The target is a pyridoxamine 5'-phosphate oxidase family protein from Lactococcus laudensis.

Target sequence: MSDYTESLKLMTELFGKDCEMALATAKGNVPTVRYVDTYYQDSRFYIVTDENSQKAKDILTNPHVALAIRACRFTGIAINIGHPLDASNQMIRETLIKAFEPWYFAHNDETNSQMCFIKIEVNNGIFGKEGSNNAYKVDFKNKIAEIVPAYA

Starting minibinder sequence: SVEAKLENLKRKMKSIKELLKELKEAGGDSVDVLELRRELRRQMKELIKEFEKLKKMAGGEKAEEIEEFEKEMKELFPEIWKVDNED

Predicted starting complex, target first:
Amino acid sequence: MSDYTESLKLMTELFGKDCEMALATAKGNVPTVRYVDTYYQDSRFYIVTDENSQKAKDILTNPHVALAIRACRFTGIAINIGHPLDASNQMIRETLIKAFEPWYFAHNDETNSQMCFIKIEVNNGIFGKEGSNNAYKVDFKNKIAEIVPAYA
Amino acid sequence: SVEAKLENLKRKMKSIKELLKELKEAGGDSVDVLELRRELRRQMKELIKEFEKLKKMAGGEKAEEIEEFEKEMKELFPEIWKVDNED
Repeated sequence: MSDYTESLKLMTELFGKDCEMALATAKGNVPTVRYVDTYYQDSRFYIVTDENSQKAKDILTNPHVALAIRACRFTGIAINIGHPLDASNQMIRETLIKAFEPWYFAHNDETNSQMCFIKIEVNNGIFGKEGSNNAYKVDFKNKIAEIVPAYA
Repeated sequence: SVEAKLENLKRKMKSIKELLKELKEAGGDSVDVLELRRELRRQMKELIKEFEKLKKMAGGEKAEEIEEFEKEMKELFPEIWKVDNED
């Protein structure tokens, strides 16, 4: 099994669940950051947000984003994929309901027309198991994984 | 006990209400806003998780009190959504 294939398994193990991450977005050259809940699947992070939030407005004109959690960090391209009840979102909605159970419907009101999903296509990441001496540095676009020291 | 767990949940909900009040009133001294929002999200998730456990454990015991708590808890969700998305 290649280092890349192993790195994808680790991504699912670490982030294929409800995680709290710092999300950086930018309006032009002015970045802002906040914490969001994420779910990782198939080289993508998903978040649920309000389309009128700063994070959602920023990605309309600058889709480049970064995510961080502890020593792990990622860069990617963010896209507003629309309302949870849009027909194209049926499968991802069912996935996110389960991933964010039991708080998905507690926190999120699907009658709110401003509710949206943001999909982040991951470009690059550095991540590893907590306490490991090694981490992966991954180029997701070119499917290249490098094992690097987790220790600075 | 069901009764003891419900009392603990009431204390957790009071803490969440205090965080919401602080966030709403924080105006010009909002230096802690990111940390307060982070704490609010964490406490809300823990409250919901523990409430779901209580509902399963209770099996109908204290049903009226649990229903009243759930109603009060749900009234907080739109406020939390608004605060969380003023980023």

All structures and changes in binding described here are computed predictions, not experimental observations.

## Mutant 1: position 48

With valine in place of Ile48, the design is expected to be a stronger binder, and it becomes the reference. Valine, one carbon smaller, rests against the same nonpolar target patch of Pro102, Trp103 and Ala106 from the binder's second helix. Elsewhere, binder Asp84 gains a hydrogen bond to target His107, so the benefit may come from a subtle reseating.

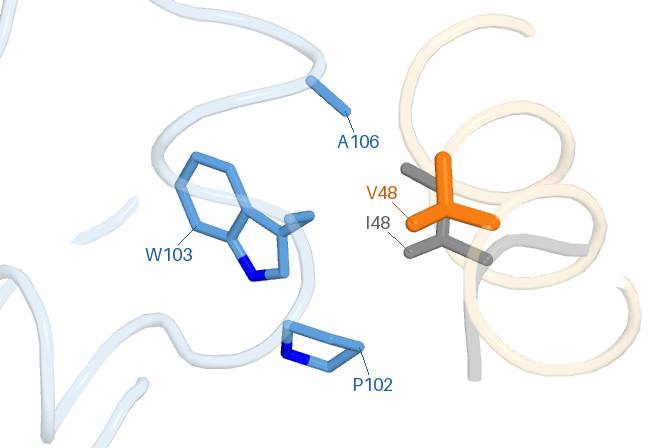
Valine in place of Ile48 beside target Pro102, Trp103 and Ala106, with the old side chain gray, the new one orange and target residues blue. Here and below, any dashes link polar atoms that lie close in one sampled model; some don't hold up in repeat predictions, and the text doesn't count them.

## Mutant 2: position 41

Phenylalanine in place of Arg41 is predicted to impair binding. On the second helix, the arginine forms a salt bridge with target Asp37. The ring lies against Asp37, Trp103 and His107 instead, while binder Met44 loses touch with His107. The added packing apparently cannot repay leaving a carboxylate without this charged partner.

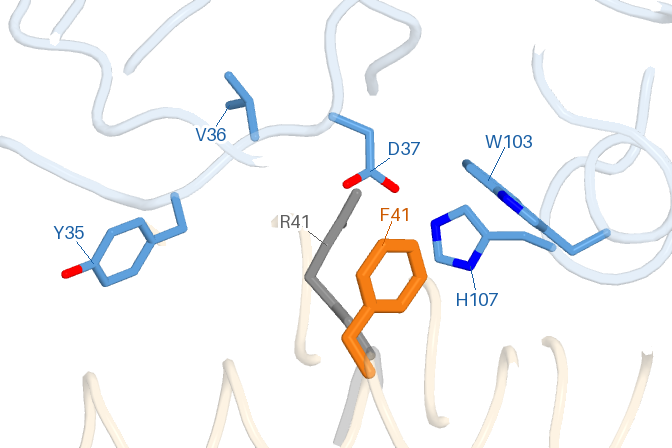
Phenylalanine in place of Arg41, with target Tyr35, Val36, Asp37, Trp103 and His107.

## Mutant 3: position 38

Alanine in place of Arg38 is inferior by the score. A helical turn before position 41, this arginine pairs with target Glu20 and hydrogen-bonds to Tyr35. Alanine retains only packing against Tyr35, and binder Asp87 also loses its salt bridge to target Arg34. The missing polar links probably account for the cost.

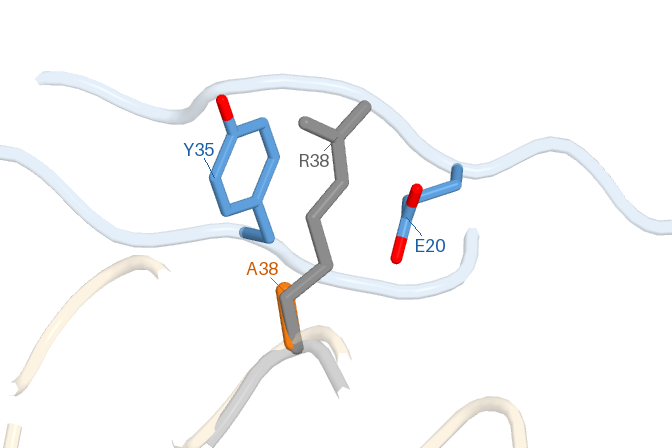
Alanine in place of Arg38, with target Glu20 and Tyr35.

## Mutant 4: positions 38, 44, 81 and 85

This mutant has phenylalanine in place of Arg38, asparagine in place of both Met44 and Trp81, and isoleucine in place of Asn85. It is expected to be a much weaker binder, and no reliable complex emerges. In the reference, Trp81 on the third helix spans target Thr49, Asp50, His107 and Asn108, while Asn85 hydrogen-bonds to Thr49, Asp50 and Lys55. Asparagine lacks the indole's breadth and isoleucine has no polar group, though the other substitutions may share the blame.

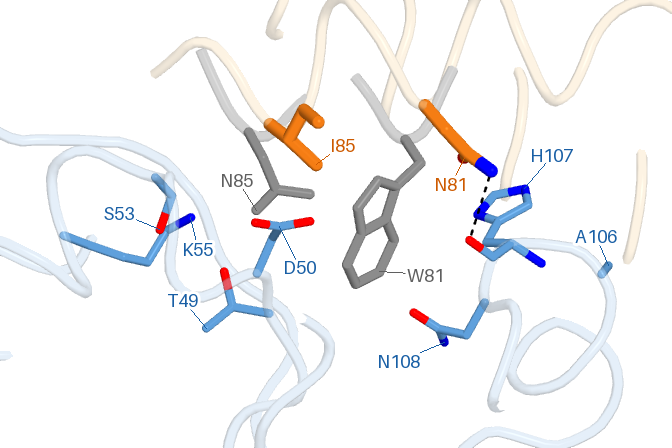
Asparagine in place of Trp81 and isoleucine in place of Asn85, near target Thr49, Asp50, Lys55 and His107.

## Mutant 5: positions 38, 41, 77 and 87

Combining alanine in place of Arg38, phenylalanine in place of Arg41, lysine in place of Phe77 and glutamine in place of Asp87 is predicted to impair binding. On the third helix, Phe77 touches only target Ala106, whereas lysine extends along Ala106 to Asp109 and hydrogen-bonds to the backbone of Phe105 and Asn108. At the binder's tail, glutamine gives up salt bridges to target Arg34 and Lys55 but holds both through backbone hydrogen bonds. The arginine substitutions, each costly alone, could mask a benefit from the others.

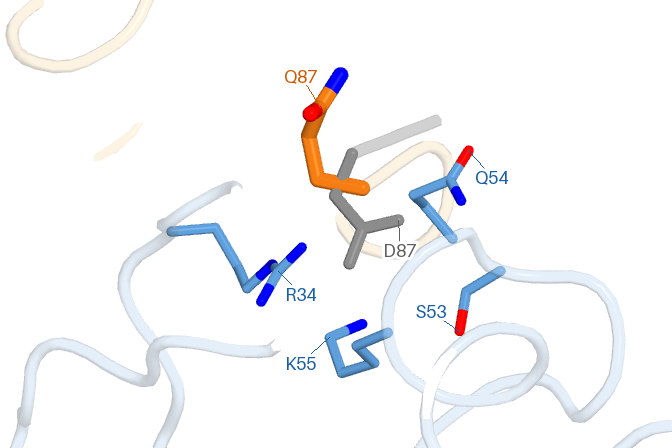
Glutamine in place of Asp87, with target Arg34, Ser53, Gln54 and Lys55.

## Mutant 6: position 41

Glutamine in place of Arg41 is far inferior by the score, and its placement on the target is uncertain. Shorter and neutral, it cannot reproduce the salt bridge to target Asp37. Phenylalanine may fare less badly because its ring offers some packing in exchange.

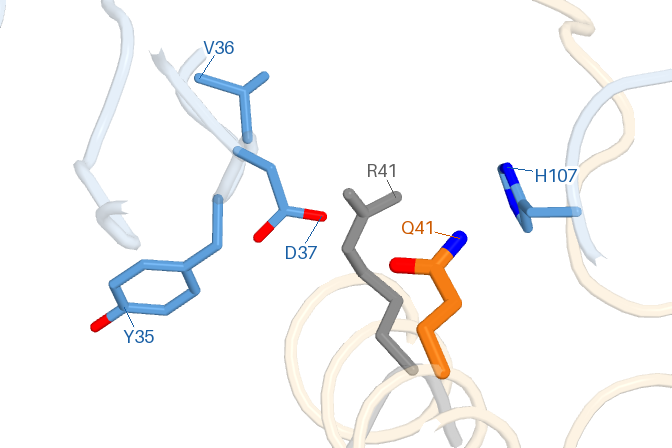
Glutamine in place of Arg41, laid onto the earlier design's pose near target Tyr35, Val36, Asp37 and His107.

## Mutant 7: position 52

A weaker binder is expected with tyrosine in place of Glu52. Either side chain leans on target Pro102 from the second helix, so the ring finds no new partner. Meanwhile binder Met44 parts from target His107, and binder Asp87 loses its salt bridge to target Arg34, hinting at a shift that the local contacts do not explain.

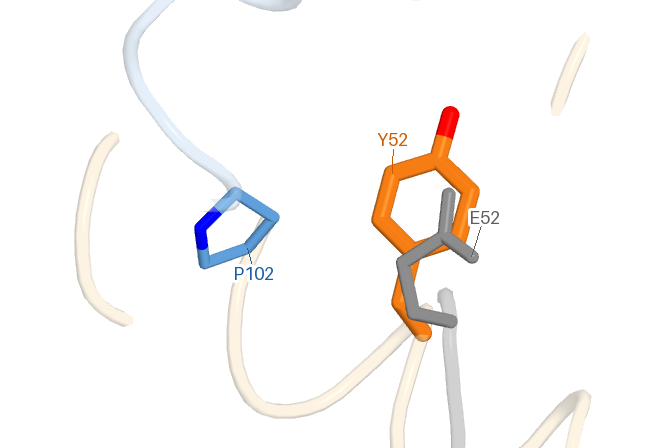
Tyrosine in place of Glu52, beside target Pro102.

## Mutant 8: position 45

Tyrosine in place of Lys45 is predicted to impair binding severely, leaving no dependable bound structure. From the second helix, the lysine bridges target Asp18 and Asp37 and packs against Trp103. A rigid, neutral ring seems a poor substitute for a flexible chain that delivers positive charge to these carboxylates.

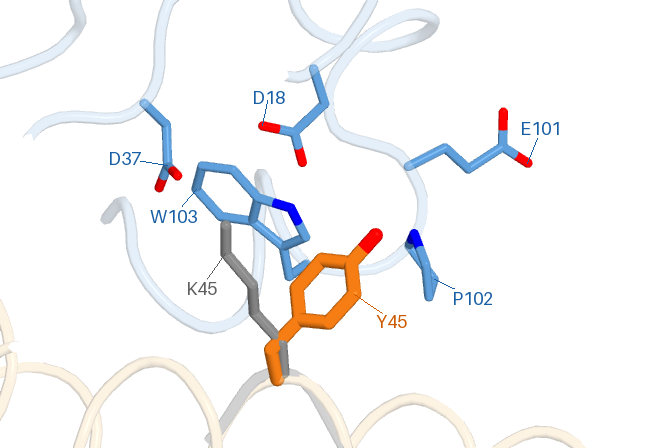
Tyrosine in place of Lys45, laid onto the earlier design's pose near target Asp18, Asp37 and Trp103.

## Mutant 9: positions 34, 38, 45 and 48

With valine in place of Leu34, tryptophan in place of Arg38, threonine in place of Lys45 and leucine in place of Val48, the mutant is far inferior by the score. It has no convincing docked arrangement. Leu34 ordinarily covers target Val33 and Arg34, and the second helix now also lacks charges that meet target Asp18, Glu20 and Asp37. That is a plausible cause, although no substitution is isolated.

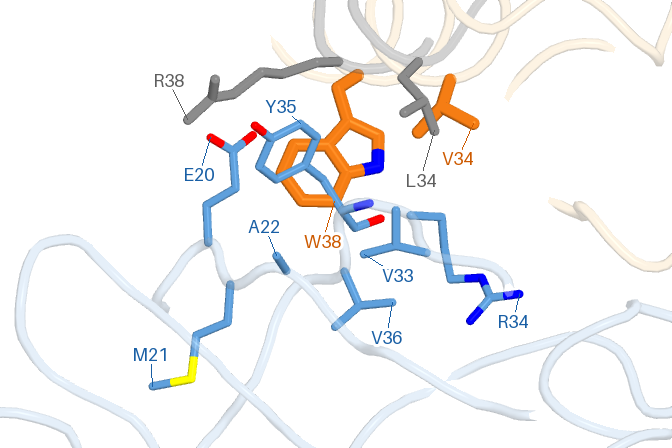
Tryptophan in place of Arg38 and valine in place of Leu34, laid onto the earlier design's pose near target Glu20, Val33, Arg34 and Tyr35.

## Mutant 10: positions 41, 45, 48 and 85

Glycine in place of Arg41, arginine in place of Lys45, proline in place of Val48 and serine in place of Asn85 together are expected to give a much weaker binder. The complex cannot be modelled with confidence. Position 45 stays positive, but position 41 can no longer pair with target Asp37. Glycine and proline also tend to destabilize helices, so the binding surface itself may suffer.

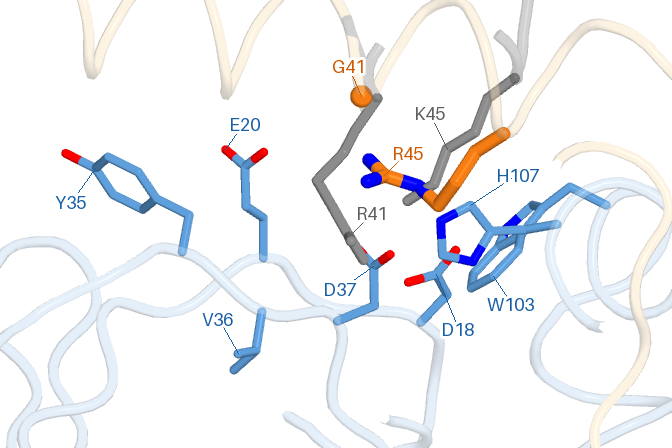
Arginine in place of Lys45 and glycine in place of Arg41, laid onto the earlier design's pose near target Asp18, Glu20, Asp37 and Trp103.

## Mutant 11: position 44

Leucine in place of Met44 is predicted to impair binding greatly, with no trustworthy placement. Methionine reaches from the second helix to target His107, and branched leucine may fit this space less well. Other mutants lose that contact at smaller cost, so its loss alone does not explain the result.

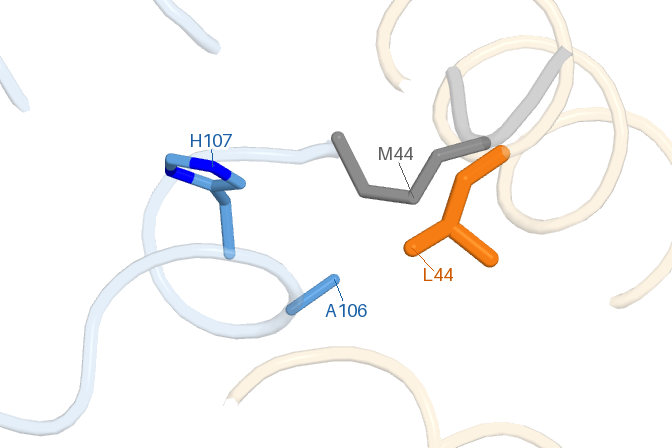
Leucine in place of Met44, laid onto the earlier design's pose near target Ala106 and His107.

## Mutant 12: position 38

By the score, lysine in place of Arg38 is far inferior, and the binding mode is unresolved. Lysine preserves the charge but lacks the flat guanidinium group of the arginine that engages target Glu20 and Tyr35. Alanine lacks both and costs less, so the size of this drop remains unexplained.

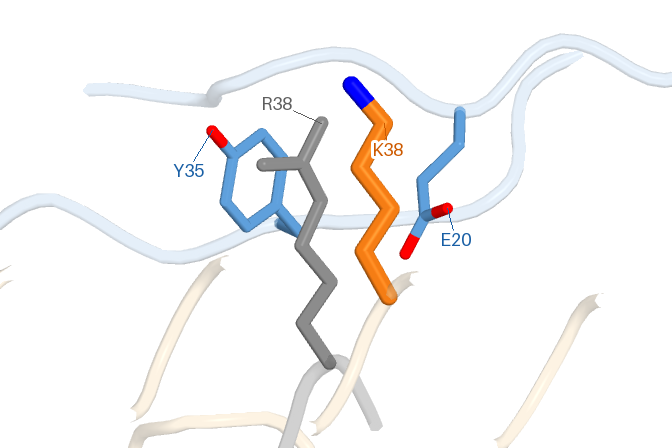
Lysine in place of Arg38, with target Glu20 and Tyr35.

## Mutant 13: positions 38, 49, 77 and 87

Alanine in place of Arg38, tyrosine in place of Lys49, lysine in place of Phe77 and glutamine in place of Asp87 together are predicted to improve binding. All four join Val48 in the new reference.

Lys49 only grazes target Pro102, whereas tyrosine packs against it from the second helix and hydrogen-bonds to Asp18. Lys77 again binds the backbone of target Phe105 and Asn108, and the main chain of binder Glu86 and Gln87 pairs with that of target Gln54 and Lys55. Binder Arg41 and Arg42 now form salt bridges with target Glu20, which may make Arg38 dispensable. This mutant differs from mutant 5 only in keeping Arg41 and gaining Tyr49, so one or both account for its advantage over that design.

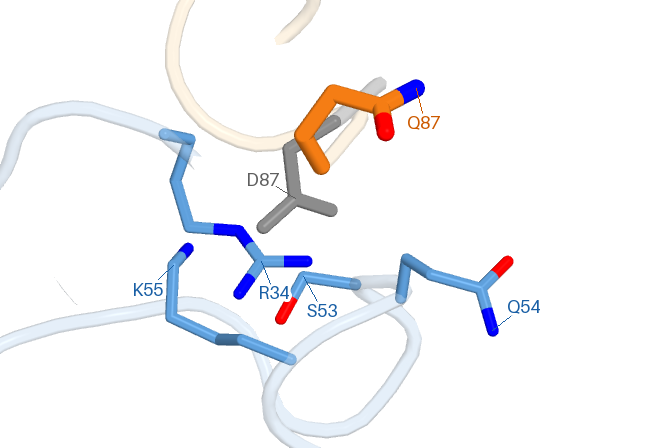
Glutamine in place of Asp87, with target Arg34, Ser53, Gln54 and Lys55.

## Mutant 14: positions 41, 42, 67 and 87

A much weaker binder is expected from phenylalanine in place of Arg41, asparagine in place of Arg42, alanine in place of Glu67 and asparagine in place of Gln87. The arginines' salt bridges to target Glu20 and Asp37 vanish, though Asn42 hydrogen-bonds to Glu20. Position 67 makes no lasting target contact in either form, and the tail loses the backbone bond from position 87 to target Gln54. The missing charges are the likeliest cause.

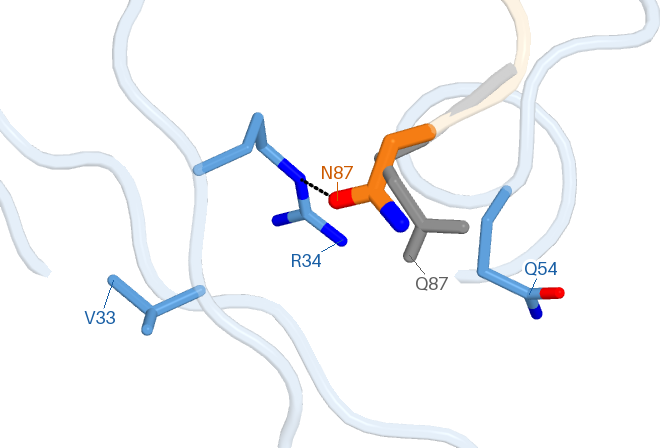
Asparagine in place of Gln87, with target Val33, Arg34 and Gln54.

## Mutant 15: positions 35, 42, 48 and 86

With glutamine in place of Glu35, methionine in place of Arg42, alanine in place of Val48 and aspartate in place of Glu86, binding is predicted to be greatly impaired. Methionine abandons target Glu20, and alanine reaches Trp103 but neither Pro102 nor Ala106. Either loss could matter. Position 35 gives up only a glancing contact with target Tyr35, and Asp86 keeps the backbone bond to target Gln54.

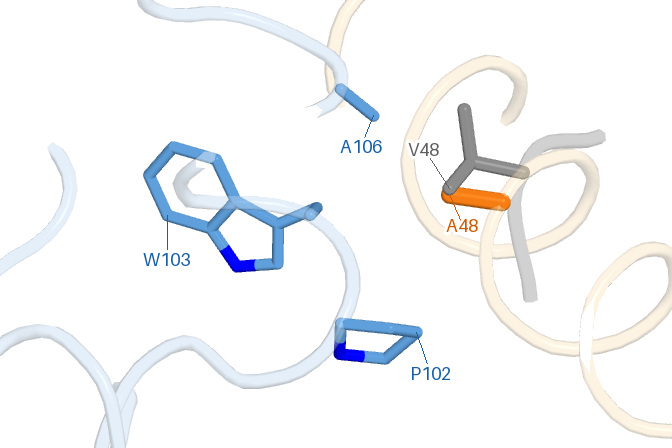
Alanine in place of Val48, with target Pro102, Trp103 and Ala106.

## Mutant 16: positions 34, 49, 77 and 85

Lysine in place of both Leu34 and Asn85, with isoleucine in place of both Tyr49 and Lys77, is far inferior by the score and yields no credible complex. The isoleucines cannot supply side-chain hydrogen bonds to target Asp18 or the backbone of Phe105 and Asn108. The lysines put charge where leucine covers target Val33 and Tyr35, and length where asparagine meets Thr49 and Asp50. These effects cannot be separated.

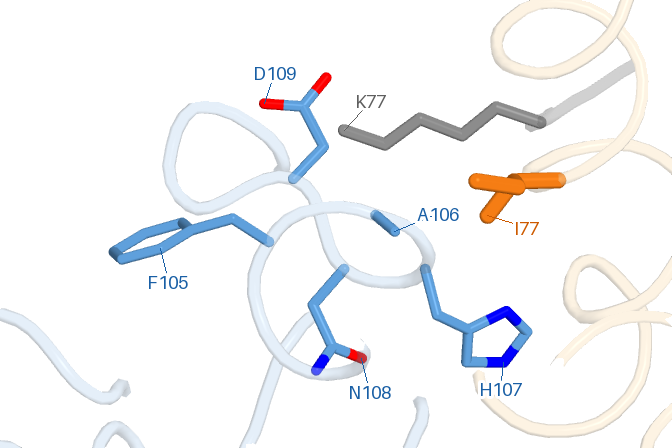
Isoleucine in place of Lys77, laid onto the earlier design's pose near target Phe105 through Asp109.

## The design and its target

The best design is mutant 13, carrying Ala38, Val48, Tyr49, Lys77 and Gln87. It has a confidently modelled interface and is expected to be a much stronger binder than the starting design.

Final sequence: SVEAKLENLKRKMKSIKELLKELKEAGGDSVDVLELRAELRRQMKELVYEFEKLKKMAGGEKAEEIEEFEKEMKELKPEIWKVDNEQ

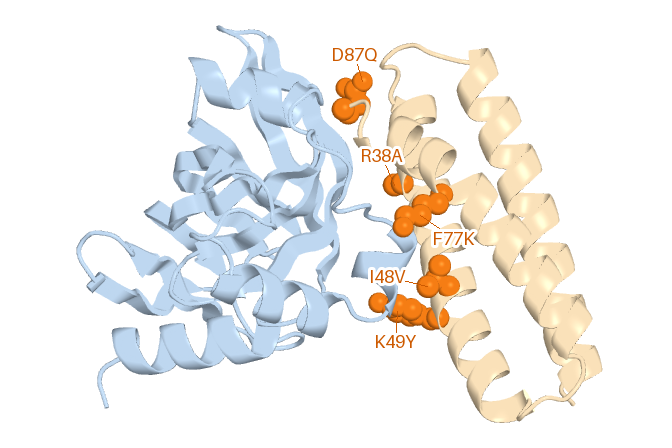
The whole final complex, with the target pale blue, the binder pale orange and side chains that differ from the start as orange spheres.

The predictions favor positive charge facing target Asp18, Glu20 and Asp37, supplied by binder Arg41, Arg42 and Lys45. Alongside, they favor valine at binder position 48 against target Pro102, Trp103 and Ala106, and flexible methionine at 44. Support for the rest comes from combined substitutions: Leu34 and Ala38 against target Tyr35, Tyr49 reaching Asp18, Lys77 bonding to backbone near Asn108, the broad Trp81 and polar Asn85 at Thr49 and Asp50, and a tail pairing with the backbone of Gln54 and Lys55.

They disfavor neutral replacements at binder positions 41 and 45, tyrosine at 52, and removing Arg38 in isolation. Even conservative substitutions, such as lysine at 38 or leucine at 44, carry a large predicted cost.